# Fitting a minibinder to the active-site face of thioredoxin

How does a small helical protein grip a surface where exposed aromatic rings, open backbone and charged side chains lie side by side? Covering nonpolar atoms can favor binding, but any polar group that loses its water needs a new partner. That was the problem posed by thioredoxin from Eubacteriales, here paired with a 79-residue minibinder.

The target sequence: MKAMEINREQFEQMVNGEKAVLIDFWAPWCGYCRRLGPAYEKIAEEYNGGGLLTVGKVNIDEEKELAEKEKIEVIPTLVLYKNGTAVDSIVAPESKAMIEAFIEQALKK

The starting binder: NAEEELYALLMRFLAELREEGVDEDTLDQIREAGSEGPREDFQVRILERTFLDRLRGNPEAQRAVREYFERVKAVLARQ

Computed backbone of the complex, before any changes:
């Protein structure tokens, strides 16, 4: 399944649910965000449909207040959430392997 | 017009970054982000922070980023 495009309401429901949530905060005008896209979609295909992690993305142009509330200062930024709380983040990972390592470490927290 | 001014600012900025030793791949990424143009204060703030983050370890390039965005803000304020 592709990464879910998430609005503010969906974000609140998902991060407060039982599954961990990985969010890519991105924007269309960010070339580096677009270059990350294929790797992130592979992560989404591997994890969405499983029981432990939901993989989504937030377009900060459409969700400015959410990005500000979550203190997103640079893009792309990936944040992992558990039980309503951001447990870790990584800025501009360069590969699918870096995203996988980040997920594995953040899920242990 | 403002679009022509912003484009000229971007081109001078990229030339300055190249003079400060910024690699071509980083310059290409900055050109892509800058050519789509900041539109709102929110976008301009994040773009500036993103460029500063990309140029960690190069304080002269980071100074150029801050000067570029001061000029961008001035152009946008005149609209």
């Amino acid at each position: 399944m592709k990464a879910m495009e998430i609005n503010r309401e969906q974000f609140e429901q998902m991060v407060n649910g039982e599954k961990a949530v990985l969010i890519d905060f991105w924007a269309p005008w960010c070339g580096y965000c677009r270059r990350l896209g294929p790797a992130y979609e592979k992560i989404a295909e591997e994890y969405n449909g499983g029981g432990l992690l939901t993989v989504g993305k937030v377009n900060i142009d459409e969700e400015k207040e959410l990005a500000e509330k979550e203190k997103i200062e640079v893009i792309p930024t990936l944040v992992l959430y558990k039980n309503g709380t951001a447990v870790d983040s990584i800025v501009a990972p360069e590969s699918k392997a870096m995203i996988e390592a980040f997920i594995e470490q953040a899920l242990k927290k | 017009n403002a679009e022509e001014e912003l484009y000229a600012l971007l081109m001078r900025f990229l030339a300055e970054l190249r003079e400060e030793g910024v690699d071509e791949d980083t310059l290409d990424q900055i050109r892509e982000a800058g050519s789509e143009g900041p539109r709102e204060d929110f976008q301009v703030r994040i773009l500036e922070r993103t460029f500063l983050d990309r140029l960690r370890g190069n304080p002269e390039a980071q100074r150029a980023v801050r000067e570029y965005f001061e000029r961008v803000k001035a152009v946008l304020a005149r609209q």

All structures and binding effects here were computed, and would need experiments to confirm them. At each step, a script made substitutions in the current lead, the best design up to that point.

## Helix 2 and the adjoining loop

The first step was E36Y, in the binder's loop, where the glutamate lay against target W29 and formed a salt bridge with target R34. After E36Y, the binder was predicted to bind about as before, so the starting design remained the lead. The tyrosine met target P28 and W29, and this ring contact may have offset the lost charge pairing.

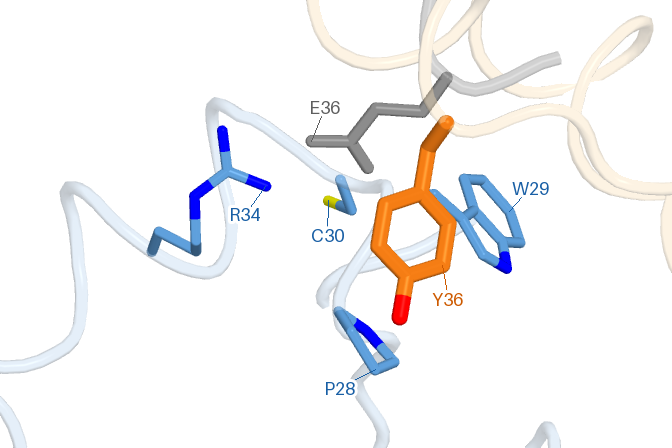
E36Y beside target P28, W29 and R34, with the old side chain gray, the new one orange and target residues blue. Only one of the repeated predictions is pictured each time, with dashes for its possible hydrogen bonds; some don't hold up in repeat predictions, and the text doesn't count them.

Next came A33M/E36A, which changed that same glutamate along with a helix 2 alanine that only grazed target W29. The computed verdict was a large improvement, and this became the current lead. Binder M33 reached target C30 and Y32, while A36 hardly met the target. The flexible methionine plausibly filled space that alanine had left empty, although neither substitution was tested alone.

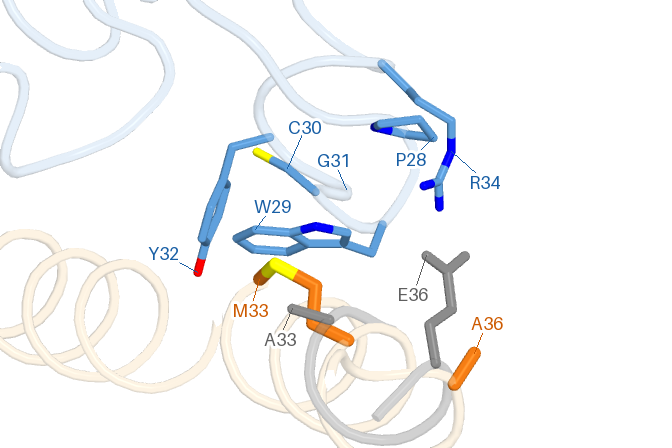
A33M/E36A with target W29, C30, Y32 and R34.

E32A/L47G/K73R changed three helices. Binder E32 had paired with target R34, L47 had rested on target W29, and K73, in helix 4, had no lasting contact. With these present, the binder's hold was predicted to loosen, and the lead stood. A32 and G47 only brushed the target. Glycine may have cost both packing and helix stability, though this step could not separate that from the missing salt bridge.

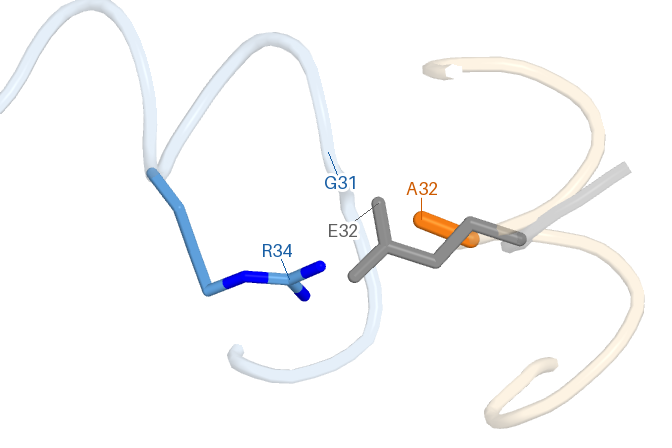
E32A near target G31 and R34.

I30Y replaced a helix 2 isoleucine that just reached target Y32. Introduced into this binder, it was a predicted improvement and was carried forward. The new tyrosine lay against target Y32, suggesting that in this background the longer aromatic side chain closed a gap.

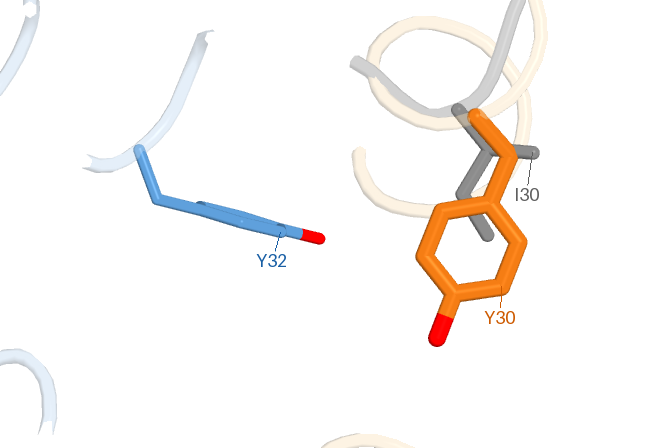
I30Y beside target Y32.

E32H/M33V/L47V altered the binder's partner for target R34, its methionine on target C30 and Y32, and its leucine on target W29. After these substitutions, the binder was expected to bind far more loosely, and they were dropped. The complex could not be modelled reliably, leaving no contacts to interpret. Short, beta-branched valines may have offered too little reach and suited the helices poorly.

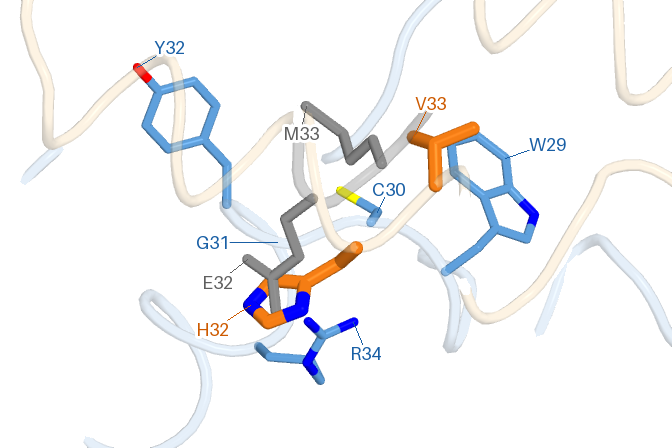
E32H/M33V with target W29, C30, Y32 and R34.

In Q29H/P38K, the helix 2 glutamine had spanned target G31, Y32 and R35, and the loop proline had leaned on target W29. The prediction was a severe impairment, so the lead was kept. Binder H29 still met G31 and Y32 and hydrogen-bonded to R35, but K38 found no stable partner, and binder Q43 came off target W29. Uncovering that tryptophan, or loosening the loop, could have been responsible.

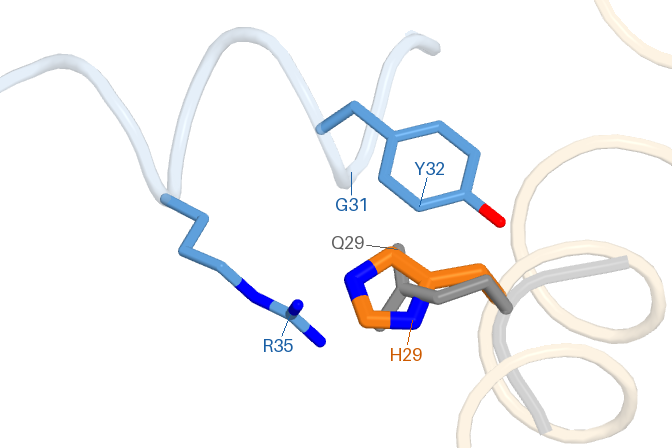
Q29H with target G31, Y32 and R35.

Q29M/M33H/P38M revisited that glutamine and proline, together with the methionine on target C30 and Y32. With all three present, the modelled hold loosened greatly, and the variant was set aside. Binder M29 touched only target Y32, H33 met target C30 and hydrogen-bonded to the backbone of G31, and M38 lost target W29. Helix 3 also shed contacts with target E68 and V74. Apparently the new hydrogen bond could not repay so much lost packing.

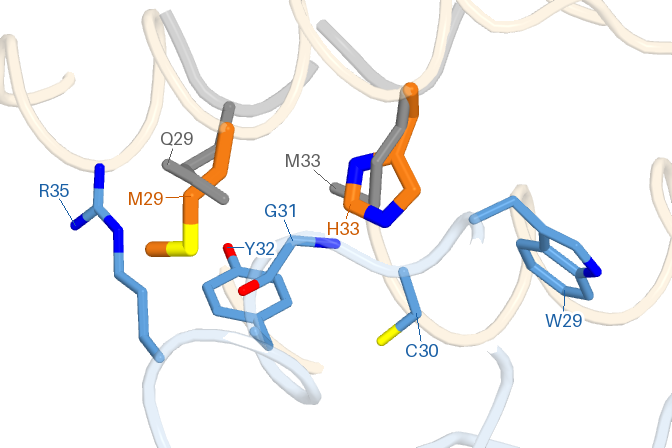
Q29M/M33H with target C30, G31, Y32 and R35.

## Helix 3 and its surroundings

E32V/F42S/L47G removed the glutamate paired with target R34, the leucine on target W29, and a helix 3 phenylalanine nestled among target I60, K64, A67 and E68. In this binder, the combination was a major predicted setback and was discarded. No dependable binding arrangement emerged. Stripping two large nonpolar side chains from one helix probably left too little surface to bury.

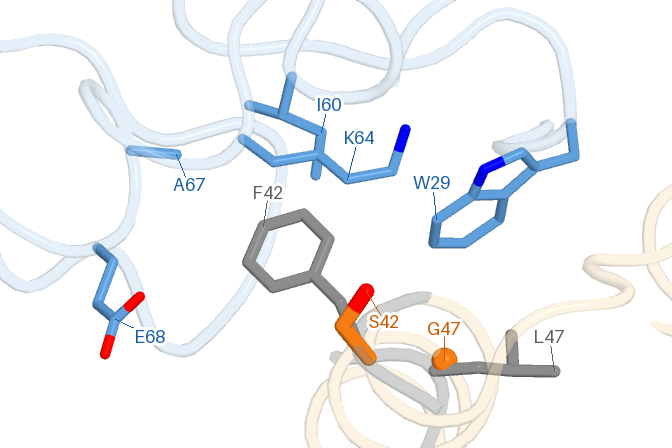
F42S/L47G with target W29, I60, K64, A67 and E68.

E70K reversed a charge on the binder's helix 4, at a position with no persistent target contact. Afterward, predicted binding was about the same, and the lead did not change. The lysine made no lasting contact either, so the target presumably felt little of the reversal.

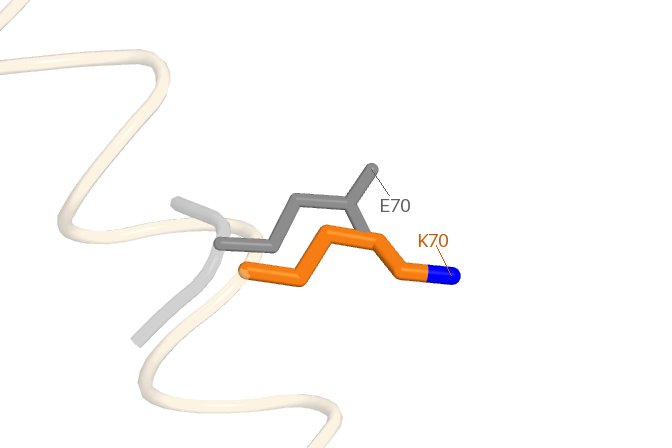
E70K, with no target residue near enough to be drawn.

F42Y/R45N/T50M fell entirely within helix 3. Binder F42 had occupied the patch around target I60, R45 had paired with target E68, and T50 had touched target V74 while hydrogen-bonding to the backbone of I75. The computed result was a large impairment, and none was retained. Binder Y42 hydrogen-bonded to target D61 and left I60, N45 disengaged, and M50 spread across target W29, C30, Y32, V74 and I75. Broader contact seemingly did not make up for the lost backbone bond, salt bridge and I60 packing.

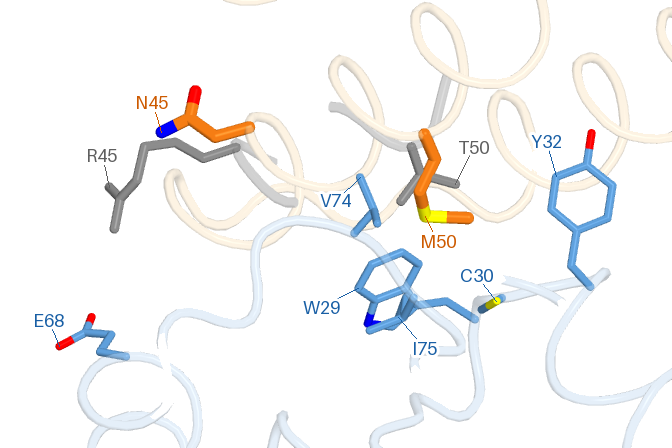
R45N/T50M with target W29, Y32, E68, V74 and I75.

## Both helices around target Y32

Q29M/D41P/D53H changed the binder's glutamine over target G31, Y32 and R35, an aspartate early in helix 3 with no regular contact, and another aspartate lying on target V74. With these present, the hold was predicted to tighten, giving a new current lead.

Binder M29 covered target G31 and Y32, H53 extended from target V74 to V91, and P41 stayed off the target. Binder M33 also reached target G31, and R54 gained a salt bridge with target E94. Wider packing may have helped, as may a proline steadying the start of the helix. Q29M had also appeared in a losing combination, and no single substitution could take the credit.

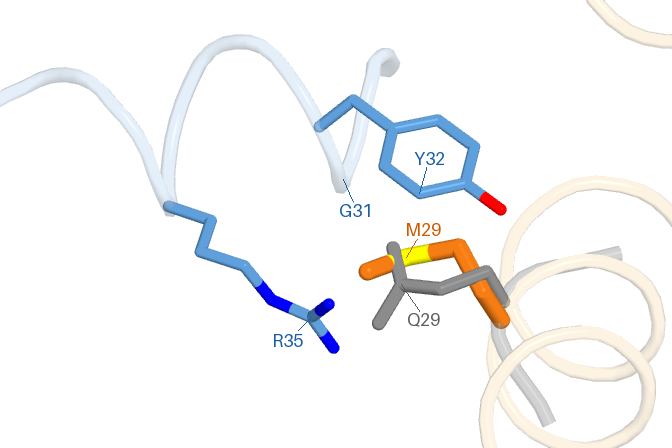
Q29M beside target G31, Y32 and R35.

M33I/P38V exchanged the methionine lying along target C30, G31 and Y32 and the proline on target W29. Introduced together, they were a predicted setback and were not kept. Binder V38 preserved the tryptophan contact, while I33 met target W29 and Y32 but missed C30 and G31. A branched side chain perhaps followed this stretch less closely than methionine did.

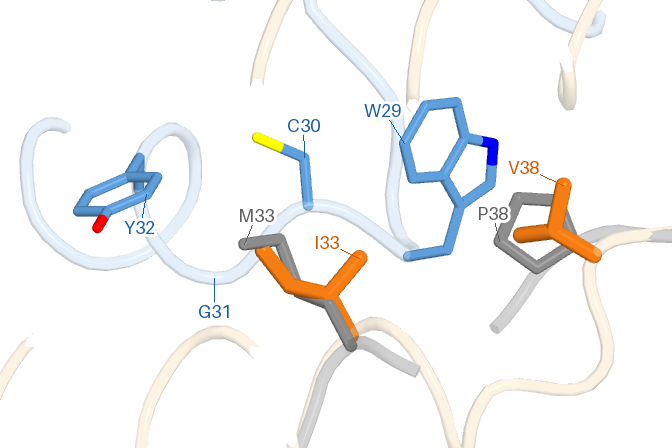
M33I/P38V with target W29, C30, G31 and Y32.

Before T26L/R49N/T50F, binder T26 had skimmed target Y32, R49 had lain against target E73, and T50 had held the backbone of target I75. After the change, the binder was computed to bind much more loosely, and the lead stood. L26 made no stable contact, N49 hydrogen-bonded to the backbone of target E73, and F50 met target Y32 and V74. The I75 bond vanished, and helix 2 lost contacts with target G31, Y32 and R35, suggesting that the bulky ring may have crowded its neighbors.

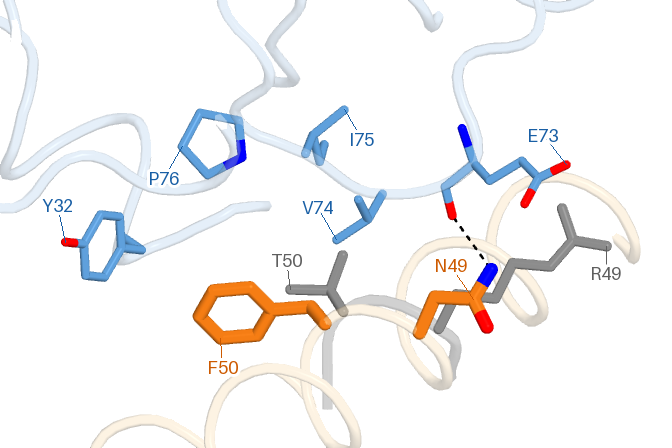
R49N/T50F with target Y32, E73, V74 and I75.

T26F/R54L replaced that same peripheral T26 and a binder arginine that touched target Y32 and paired with target E94. The prediction here was an impairment, so both were dropped. F26 found no partner, and L54 kept the tyrosine contact without the salt bridge. Binder Y30 also slipped off target Y32, and M33 off target C30 and G31, so the cost may have involved both charge and packing.

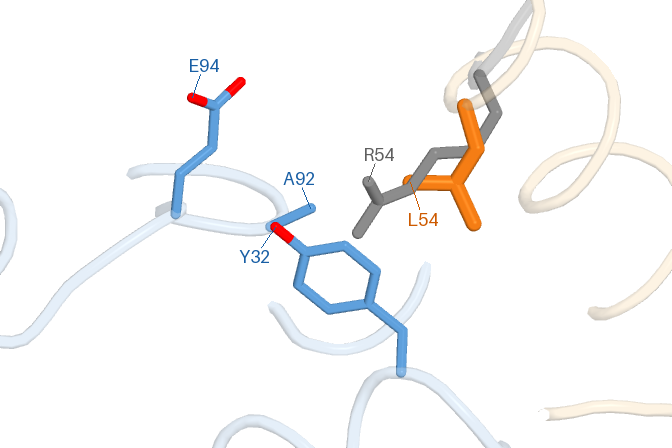
R54L with target Y32, A92 and E94.

## From target W29 to the acidic edge

R45F removed the helix 3 salt bridge to target E68. With it present, the binder's hold was expected to stay about level, and the lead kept its arginine. The phenylalanine settled against target E73 instead. Either that contact compensated, or the salt bridge had been worth little, as is common for charges exposed to water.

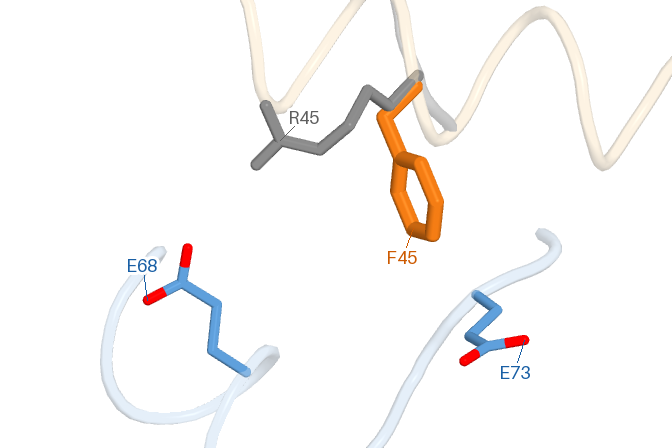
R45F with target E68 and E73.

D25N/M33F/I46L altered the binder's salt bridge to target R35, its methionine along target C30 to Y32, and an isoleucine set among target W29, I60, E73 and I75. In this binder, the trio was a large predicted setback and went no further. N25 disengaged, F33 added target W29 to the methionine's contacts, and L46 traded target I75 for V74. Plenty of contact remained, so shape may have mattered more than coverage, though the lost charge could also have contributed.

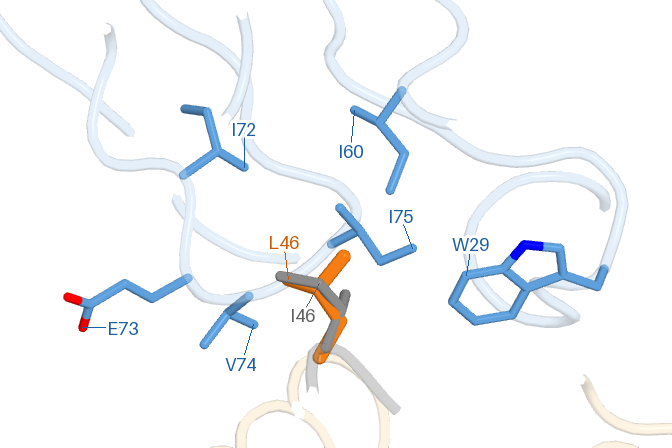
I46L among target W29, I60, E73, V74 and I75.

L47Y changed only the helix 3 leucine resting on target W29. After it, the binder was predicted to bind far more loosely, and leucine stayed. The tyrosine still touched W29, while binder M33 gained contact with that ring and Q43 lost it. These small shifts did not explain so large a drop. Possibly the space suited leucine but not a longer, rigid ring with a polar tip.

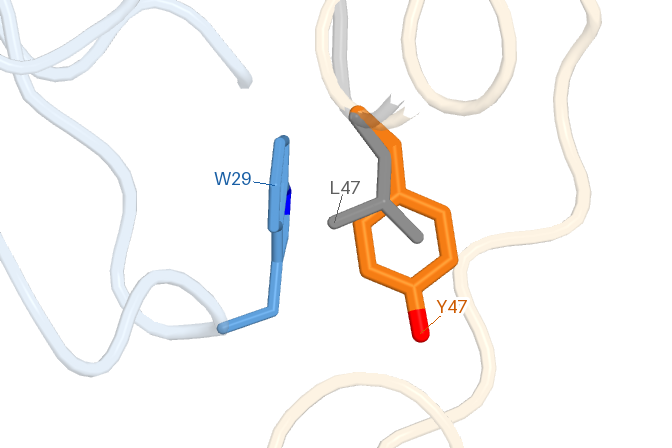
L47Y against target W29.

## The flanks of the interface

Before D25H/Y30A/F42Y, binder D25 had paired with target R35, Y30 had lain on target Y32, and F42 had touched target I60, K64 and E68. The modelled outcome was a severe impairment, leaving the lead in place. H25 only grazed R35, and A30 fell out of contact. Binder Y42 again hydrogen-bonded to target D61, and again both it and binder I46 lost target I60. That repetition suggested the hydroxyl drew the ring out of its nonpolar seat, although F42Y was never tested alone.

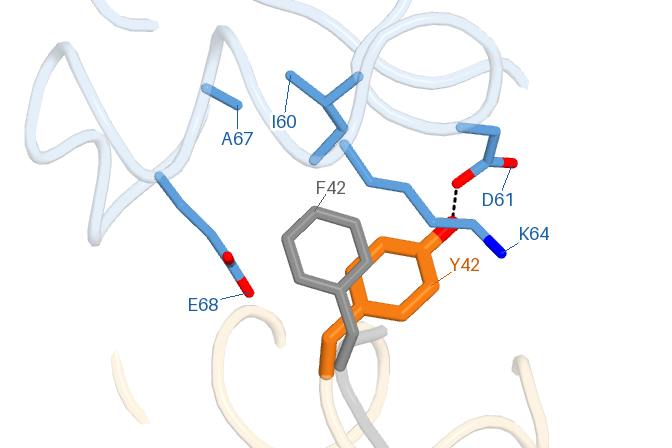
F42Y with target I60, D61, K64 and E68.

Y30I/E32A/K73R changed the binder's tyrosine on target Y32, its glutamate paired with target R34, and the uninvolved helix 4 lysine. With these present, the predicted hold was about unchanged, and the lead was retained. None of the new residues engaged the target consistently. The R34 salt bridge thus looked dispensable, pointing to L47G as the likelier cause of the earlier E32A/L47G/K73R loss. The contacts did not explain why the once helpful Y30 could now be spared.

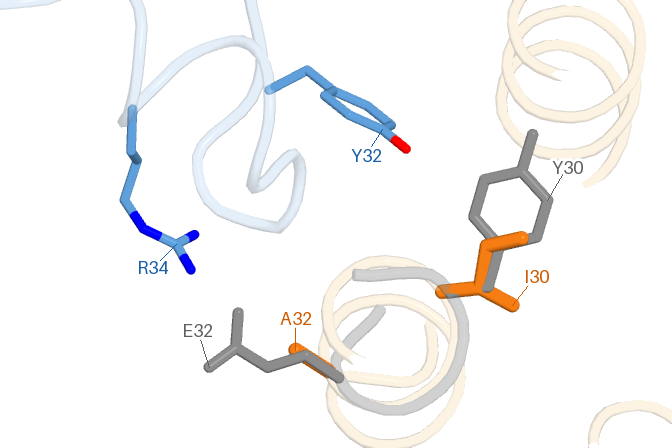
Y30I/E32A with target Y32 and R34.

## What this surface asked of a binder

The best design overall carried Q29M/I30Y/A33M/E36A/D41P/D53H. Its interface was modelled with confidence, and it was predicted to bind far better than the starting binder.

Its sequence: NAEEELYALLMRFLAELREEGVDEDTLDMYREMGSAGPREPFQVRILERTFLHRLRGNPEAQRAVREYFERVKAVLARQ

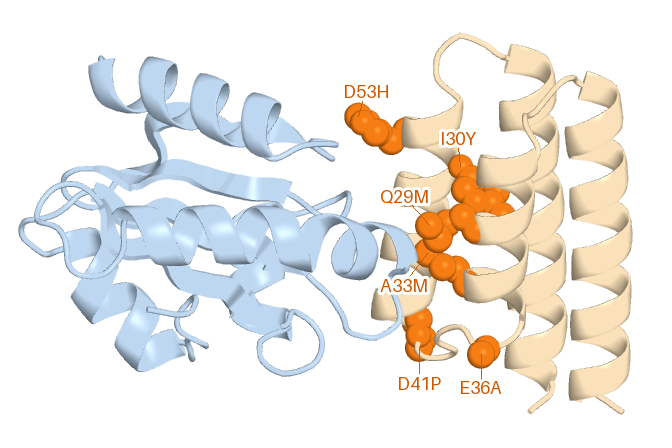
The final complex, with the target pale blue, the binder pale orange and side chains that differ from the start as orange spheres.

The predictions favored close, largely nonpolar cover over target W29 through Y32. On helix 2, that meant a flexible methionine at binder position 33, supported by methionine at 29 and, less consistently, tyrosine at 30. Around target W29, they favored binder P38, I46 and L47. The clearest evidence was at position 47, where tyrosine alone sharply weakened predicted binding.

Along helix 3, the favored designs kept phenylalanine at 42 against target I60 and a small hydrogen-bonding threonine at 50 for the backbone of target I75. In the best design, histidine at 53 reached target V91 and arginine at 54 paired with target E94. These preferences came from grouped substitutions and remained tentative. The salt bridges from binder E32 and R45 appeared replaceable, while that from D25 was never tested alone.

The changes to avoid, going by the combinations that lost in the predictions, were branched or ring-bearing residues at binder position 33, replacement of P38, serine or tyrosine at 42, smaller or aromatic residues at 47, and bulk at 50. Side chains that touched more of the target did not reliably help, and the predictions favored adding contact where the existing fit was preserved.